# Mutations in an antibody Fv modelled against a Bacillales acyl carrier protein

A helical histidine, with a tyrosine beside it, marked the modelled binding site on this acyl carrier protein from Bacillales. All structures and effects reported here came from computation, and none was measured.

Target sequence: MSVKKQVCVLLSDQGCGVLPVDEIGEDMGLFEIGFDSLRYMEFIVLLEEHYGIQWPDDALEISSATKVKDMIGVLEGCL

Starting Fv: VH: EVQLVQSGAEVKKPGSSVKVSCKASGYTFTSYSMHWVRQAPGQGLEWIGYINPSSGTTKYAQKFQGRVTLTSDKSTSTAYMELSSLRSEDTAVYYCARENTYDTILDVWGQGTTVTVSS VL: DIQMTQSPSSLSASVGDRVTITCRASEHIYIFVSWYQQKPGKVPKLLIYNADDLQEGVPSRFSGSGSGTDFTLTISSLQPEDVATYYCQHNLRPFWTFGQGTRLEIK

This is the structural model for those sequences.
């Protein structure tokens, strides 16, 4: 619950992204919400700093199929 | 149950150092960062810094850079705060507090250690 | 370091009053604000996190709001046991900072 809210805020125009937080759904793709490779890396760095974690190397790669909920799932596995 | 038990009160002279301990029990010590917060008499809470016991990573408030050292001992589940070059304004109650990383909050606090610095 | 400035520094209110305490961050901190209550002689207790999420076991008369730089703690109907000092605290990376505190008393 809390992690989903925090991740969506950080993916929004309040954070590293371009859309308002209320336009971000967990079934949406990262490219669909306007992320590119630069915004994505900024987001990962922000998560690592904020949560004090190291993002898994095997989860760094993203594609057009990568969704918001996939990012939440990886983060929850680190916690 | 989760507990943080701190070392006893200290009386120190200006220019000396103090090392406060915080013994953790009831949880996996290396899974949670430990923060240190102080409160001078009649004053507010002041964040000092944290240590991640798993990685050894530390961060310190700018005010304490160069004077504070945070360490931990995994084998005894104990965190330590050492503050050097003590001054009278360092007189305070010093708390350790466990970070719940999932919510980024301080969910368990130690009982506090009174450090008095007087000439 | 990001500074957190609380208003007012102290206030007195009557039982049953609605009480509002504000906190302003010197930089944008999204929703990464917590509110703590400290009663005399006690350790601080968490009330609110993520700006508006109520900690388990905290009475529903407490609520939080805000995002960005301006945040509010509200007590909808003040009770005698709410006499305490209240602190906001930001926890956005890499440093954390407490506000200076707001002392709340009953008239």
């Amino acid at each position: 619950m809390s992690v989903k809210k925090q991740v969506c805020v950080l993916l929004s125009d309040q954070g590293c992204g371009v859309l308002p937080v209320d336009e971000i759904g967990e079934d949406m793709g990262l490219f669909e919400i306007g992320f590119d490779s630069l915004r994505y890396m900024e987001f990962i760095v922000l998560l690592e700093e904020h949560y004090g974690i190291q993002w898994p190397d095997d989860a760094l790669e993203i594609s057009s199929a990568t969704k918001v909920k996939d990012m939440i799932g990886v983060l929850e596995g680190c916690l | 149950e989760v507990q943080l038990v701190q070392s006893g009160a200290e009386v120190k002279k200006p220019g000396s150092s103090v090392k406060v301990s915080c013994k953790a029990s009831g949880y996996t010590f290396t899974s949670y960062s430990m923060h240190w917060v102080r409160q001078a008499p009649g004053q507010g809470l002041e964040w000092i810094g944290y240590i991640n016991p798993s990685s050894g990573t530390t961060k310190y408030a700018q005010k304490f850079q160069g004077r504070v050292t945070l360490t931990s001992d995994k084998s005894t589940s104990t965190a330590y705060m050492e503050l050097s070059s003590l001054r009278s304004e360092d007189t305070a109650v010093y708390y350790c507090a466990r970070e719940n990383t999932y919510d980024t909050i301080l969910d368990v606090w130690g009982q506090g250690t009174t450090v008095t610095v007087s000439s | 370091d990001i500074q957190m400035t609380q208003s007012p520094s102290s206030l007195s209110a009557s039982v049953g009053d609605r009480v509002t305490i504000t906190c302003r961050a010197s930089e944008h901190i999204y929703i990464f604000v917590s509110w703590y209550q400290q009663k005399p002689g006690k350790v601080p207790k968490l009330l609110i996190y993520n700006a508006d999420d109520l900690q388990e076991g905290v009475p529903s008369r407490f609520s939080g709001s805000g995002s960005g730089t301006d945040f509010t703690l509200t007590i909808s109907s003040l009770q005698p046991e709410d006499v305490a000092t209240y602190y906001c605290q930001h926890n956005l990376r890499p440093f954390w900072t407490f506000g200076q505190g707001t002392r709340l008393e009953i008239k």

The prefixes H: and L: denote the antibody's heavy and light chains, and unprefixed residues belong to the target. Numbering is sequential along each chain. Each variant was built on and compared with the incumbent, the best design up to that point.

## CDR-H3 and the light-chain loops

The H:Y102D + L:D52T change seemed to hurt predicted binding. H:Tyr102 had rested against Val3 and Leu79, whereas the aspartate only grazed Ser2, and L:Thr52 did not replace the salt bridge from L:Asp52 to Lys5. The pose shifted, and hydrogen bonds to Ser2 were lost. Removing either the nonpolar cover or the charge pair could have been responsible.

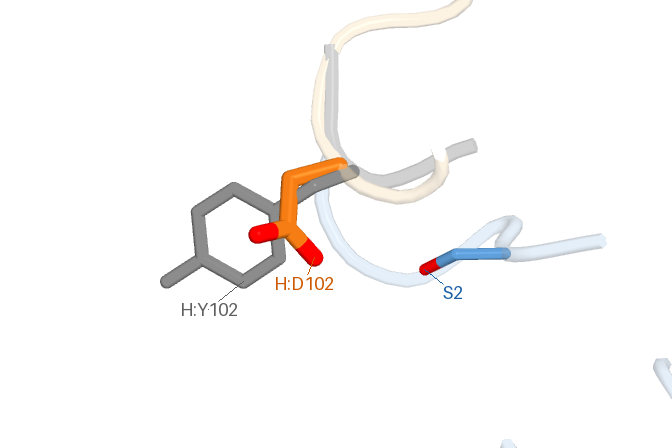
H:Y102D near Ser2, with the old binder laid onto the new pose, the old side chain in gray, the new one in orange and target residues in blue. Here and below, any dashes link polar atoms that lie close in one sampled model; the text counts only contacts that most of the models share.

Predicted binding under L:R93M was impaired. L:Arg93 had made only marginal contact with Glu49 and His50, and the methionine variant could not be placed reliably, so the contacts offered no explanation.

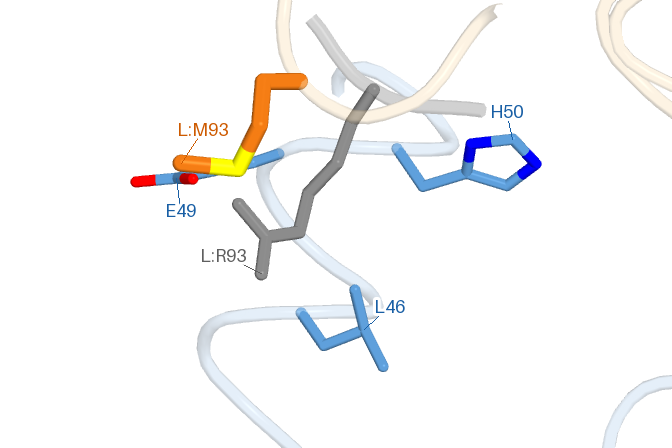
L:R93M with Leu46, Glu49 and His50.

Computed against the incumbent, L:Y30N + L:R93E was strongly negative for binding, and its pose was uncertain. Asparagine removed a ring that had covered Leu10, Gln14 and Gly15, while glutamate may have brought a like charge near Glu49. Either was a plausible cause.

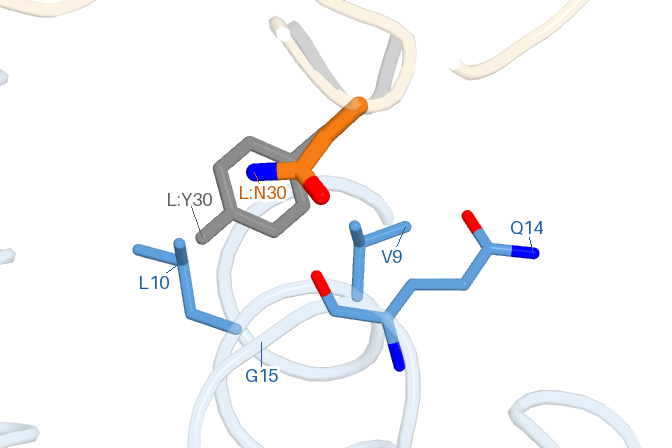
L:Y30N with Val9, Leu10, Gln14 and Gly15.

Given H:T101R, the model expected improved binding, and this variant became the incumbent. Like the threonine, the arginine only brushed Tyr51 and Leu79. Elsewhere, L:Leu92 and L:Arg93 settled against His50, the latter bonding to its backbone, while hydrogen bonds to Ser2 were lost. The benefit may therefore have been indirect.

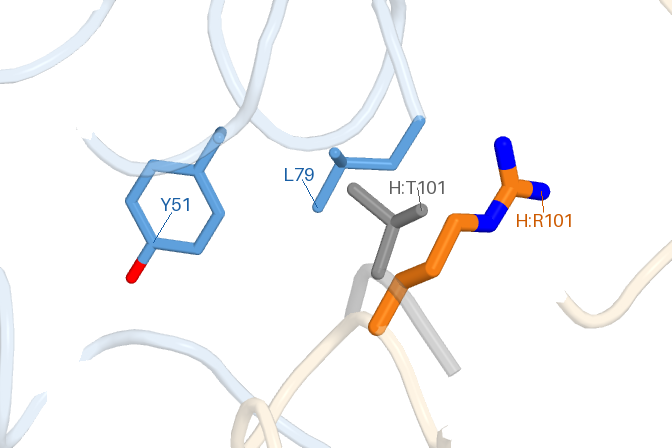
H:T101R with Tyr51 and Leu79.

## The Leu10 patch and the Gly52 edge

The L:Y30L + L:R93S change seemed to help predicted binding, and both mutations were carried forward. L:Leu30 kept the tyrosine's contacts with Leu10 and Gln14, gave up Gly15 and Leu46, and reached Val9, a natural partner for an aliphatic side chain. L:Ser93 relinquished the arginine's hold on His50, while H:Asp103 regained its hydrogen bond to Ser2. This comparison could not apportion the credit.

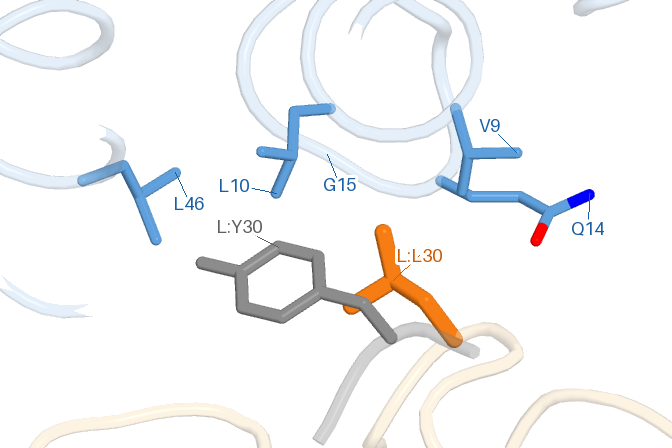
L:Y30L with Val9, Leu10, Gln14, Gly15 and Leu46.

Predicted binding under H:S33F was improved, and the mutation was retained. The CDR-H1 serine had made no lasting contact, whereas phenylalanine lay against Gly52. Glycine leaves its backbone accessible to a flat ring, which may have outweighed the loss of contact between H:Tyr102 and Glu76.

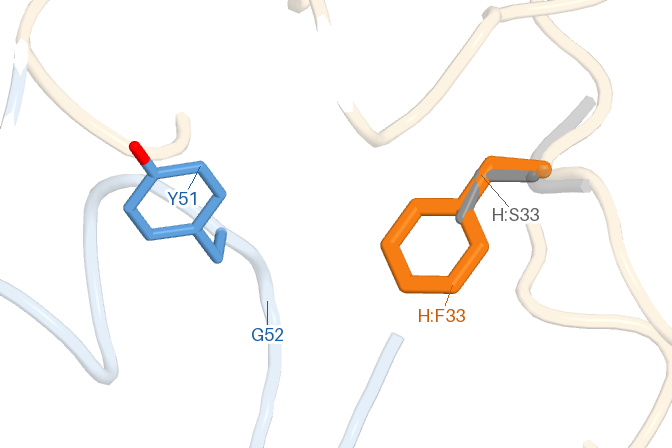
H:S33F with Tyr51 and Gly52.

## Between Gln6 and His50

Relative to the incumbent, H:T104Y was computed to be strongly unfavorable. H:Thr104 had hydrogen-bonded to Gln6 while fitting against His50 and Tyr51. No dependable pose emerged with tyrosine, which was probably too large for this enclosed position.

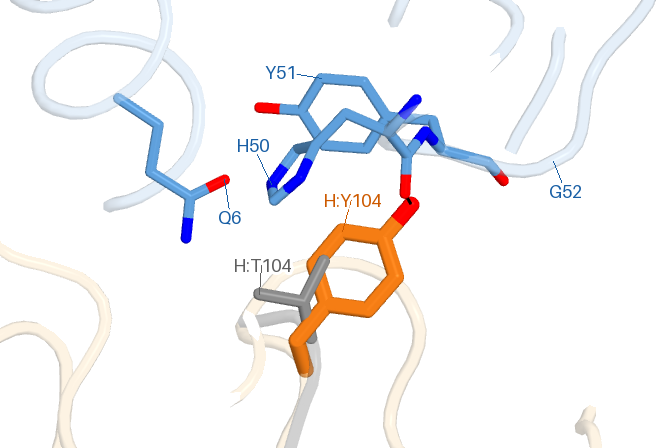
H:T104Y with Gln6, His50, Tyr51 and Gly52.

With L:F32S, the model expected greatly diminished binding. The phenylalanine ring had spanned Gln6, Leu10 and His50. Serine formed a hydrogen bond to Gln6 but supplied none of that packing, and H:Thr104 and L:Asn50 lost their own bonds to Gln6. A new polar contact was apparently a poor exchange for the ring.

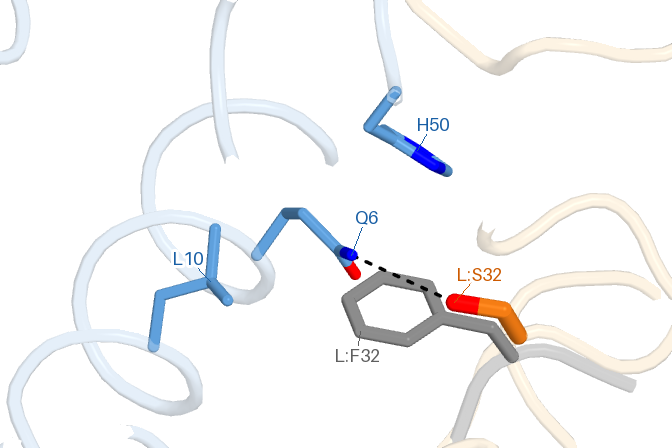
L:F32S with Gln6, Leu10 and His50.

## Leu46 and the periphery

The L:L92Y + L:P94G change appeared to strengthen predicted binding, and the pair entered the incumbent. L:Tyr92 packed against Leu46, and a backbone hydrogen bond to His50 passed from position 92 to L:Ser93. L:Gly94 largely gave up the proline's contact with Glu49, and H:Thr104 no longer rested on His50. Added nonpolar contact and a more flexible CDR-L3 were both possible explanations.

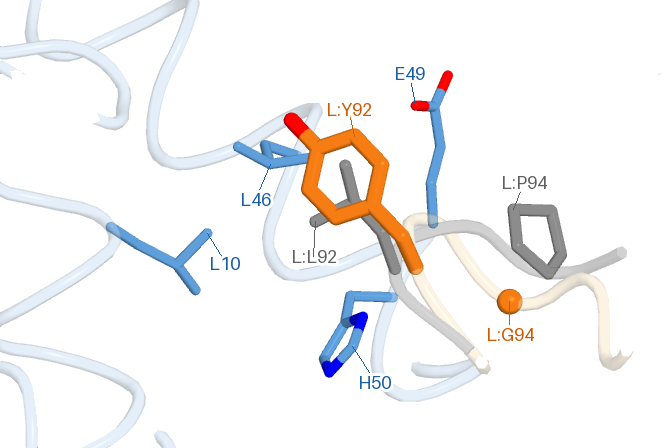
L:L92Y + L:P94G with Leu10, Leu46, Glu49 and His50.

Predicted binding under H:Y102R + L:Y92F was essentially preserved, and the incumbent stood. H:Arg102 kept the Val3 contact, lost Leu79, and hydrogen-bonded to the backbone of Glu76, against which the tyrosine had packed. L:Phe92 still met Leu46, suggesting that the hydroxyl mattered little, although opposing effects could have cancelled.

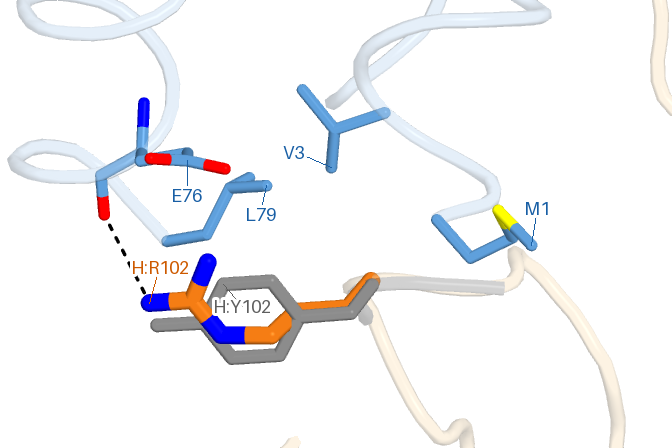
H:Y102R with Met1, Val3, Glu76 and Leu79.

Computed against the incumbent, the reversion L:L30Y was negative for binding. Tyrosine retained leucine's contacts with Val9, Leu10 and Gln14 and added Gly15, so the contacts alone did not explain the decline. Leucine perhaps fitted the patch better, and this isolated comparison suggested that it had contributed to the earlier gain with L:Y30L + L:R93S.

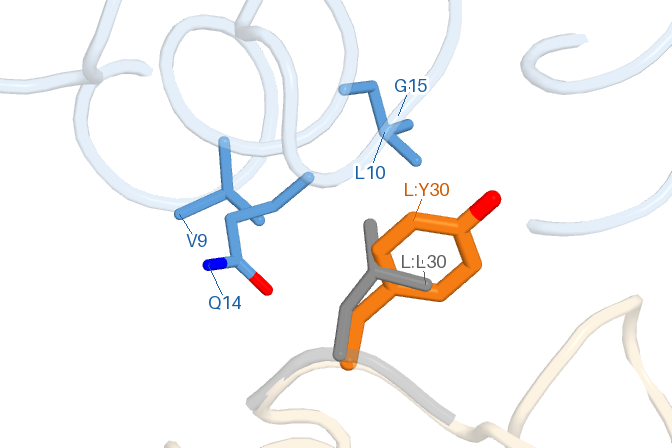
L:L30Y with Val9, Leu10, Gln14 and Gly15.

Given H:N100D, the model expected roughly unaltered binding, and the mutation was not adopted. Neither side chain engaged the target consistently. L:Tyr92 lost Leu46 and L:Ser93 lost its bond to His50 without evident cost, suggesting that neither contact was essential.

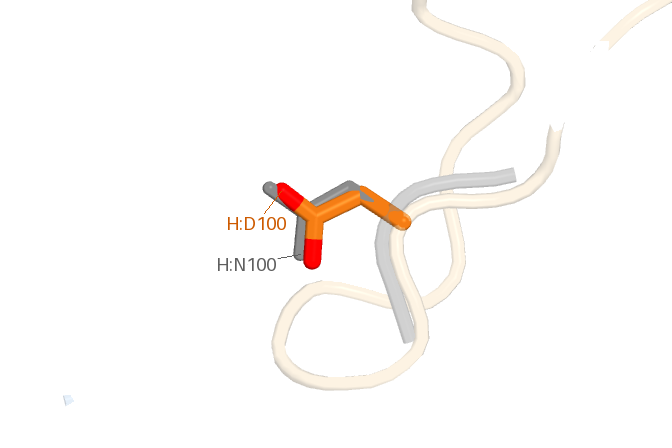
H:N100D, with no target residue close enough to be drawn.

## Lys5 and the surfaces flanking His50

The L:I31Q + L:D53N change seemed to hurt predicted binding severely. L:Ile31 had lain against Lys5 and Val9, but glutamine kept only Val9. Neutral L:Asn53 could not sustain the aspartate's salt bridge to Lys5. H:Asp103 also left Ser2, and H:Thr104 switched its hydrogen bond from Gln6 to His50. Both mutations loosened the hold on Lys5, a likely cause of the decline, though their shares were unresolved.

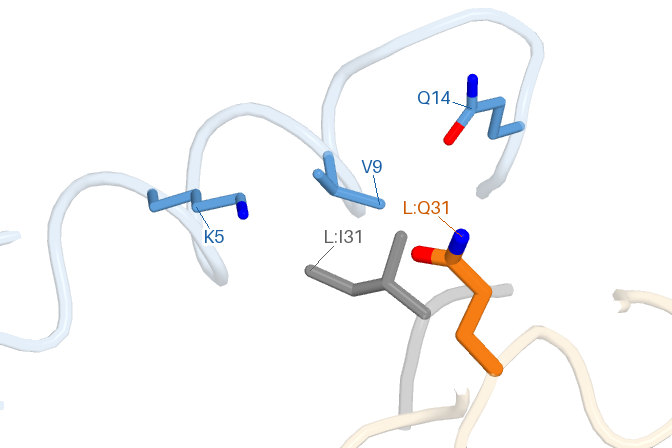
L:I31Q with Lys5, Val9 and Gln14.

Predicted binding under H:Y50W was about the same, leaving the incumbent in place. The larger CDR-H2 ring turned a glancing contact with Gly52 into packing, with no apparent benefit.

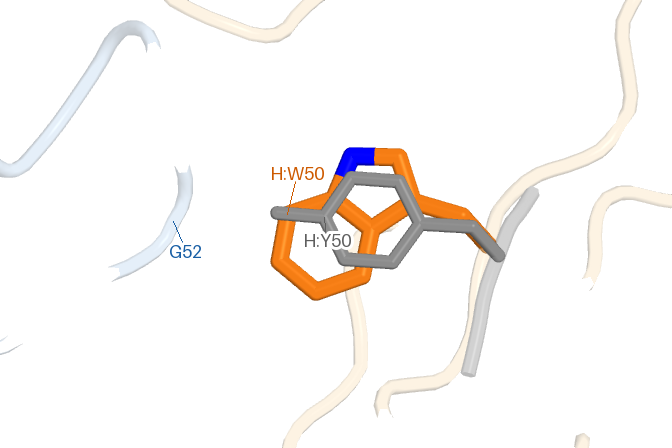
H:Y50W with Gly52.

Compared with the incumbent, H:Y102V + L:F32W was computed to be far worse for binding. The short valine only skimmed Val3 and Leu79 and lost Glu76. L:Trp32 retained the phenylalanine's packing and added hydrogen bonds to Gln6 and His50, but H:Thr104 lost its bond to Gln6. Reduced reach at H:102, crowding at L:32, or both could have been responsible.

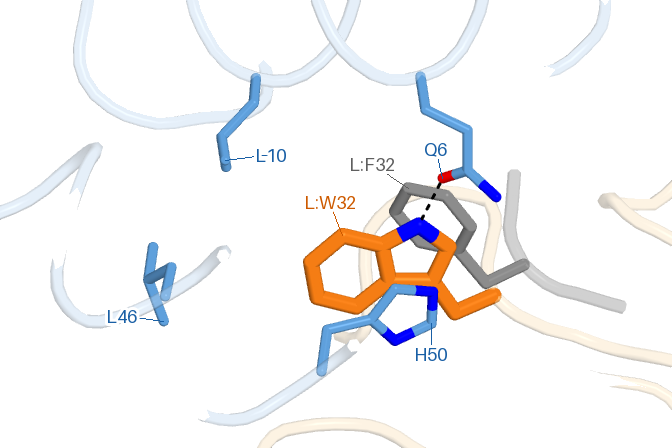
L:F32W with Gln6, Leu10, Leu46 and His50.

## The resulting interface

The best design combined H:S33F + H:T101R + L:Y30L + L:L92Y + L:R93S + L:P94G. It was predicted to bind far better than the starting Fv, with a confidently modelled interface.

Final Fv: VH: EVQLVQSGAEVKKPGSSVKVSCKASGYTFTSYFMHWVRQAPGQGLEWIGYINPSSGTTKYAQKFQGRVTLTSDKSTSTAYMELSSLRSEDTAVYYCARENRYDTILDVWGQGTTVTVSS VL: DIQMTQSPSSLSASVGDRVTITCRASEHILIFVSWYQQKPGKVPKLLIYNADDLQEGVPSRFSGSGSGTDFTLTISSLQPEDVATYYCQHNYSGFWTFGQGTRLEIK

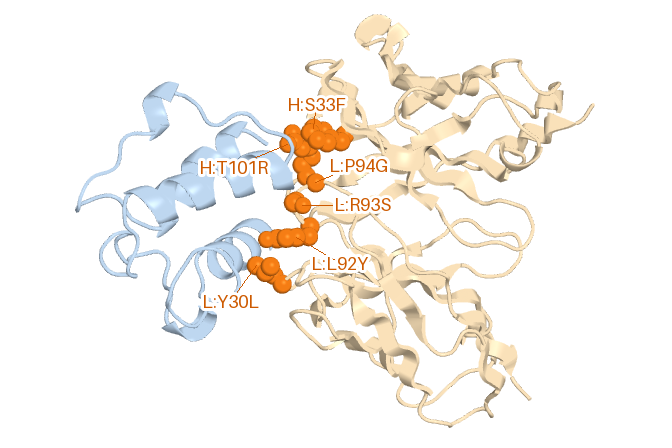
The whole final complex, with the target in pale blue, the binder in pale orange and side chains that differ from the start as orange spheres.

The predictions favored a core with phenylalanine at L:32 across Gln6, Leu10 and His50, and a small polar threonine at H:104 between Gln6 and Tyr51. They preferred leucine to tyrosine at L:30, over Val9 and Leu10. The best design also held Lys5 with nonpolar L:Ile31 and acidic L:Asp52 and L:Asp53, and made hydrogen bonds to Ser2 through H:Asp103 and L:Asn50 and to His50 through the CDR-L3 backbone.

Toward the edges, the predictions favored arginine at H:101, which in the final model bonded to the Tyr51 backbone and lay against Leu79. Phenylalanine at H:33 was also favored, although its Gly52 contact was not evident in that model. Evidence from paired mutations supported a long side chain at H:102 that reached Val3, and an aromatic ring at L:92 with small residues following it.

Serine at L:32, tyrosine at H:104 and methionine at L:93 were each disfavored individually, and variants that shortened H:102 or removed an acidic partner of Lys5 also fared worse. Additional hydrogen bonds or contacts did not by themselves ensure better predicted binding.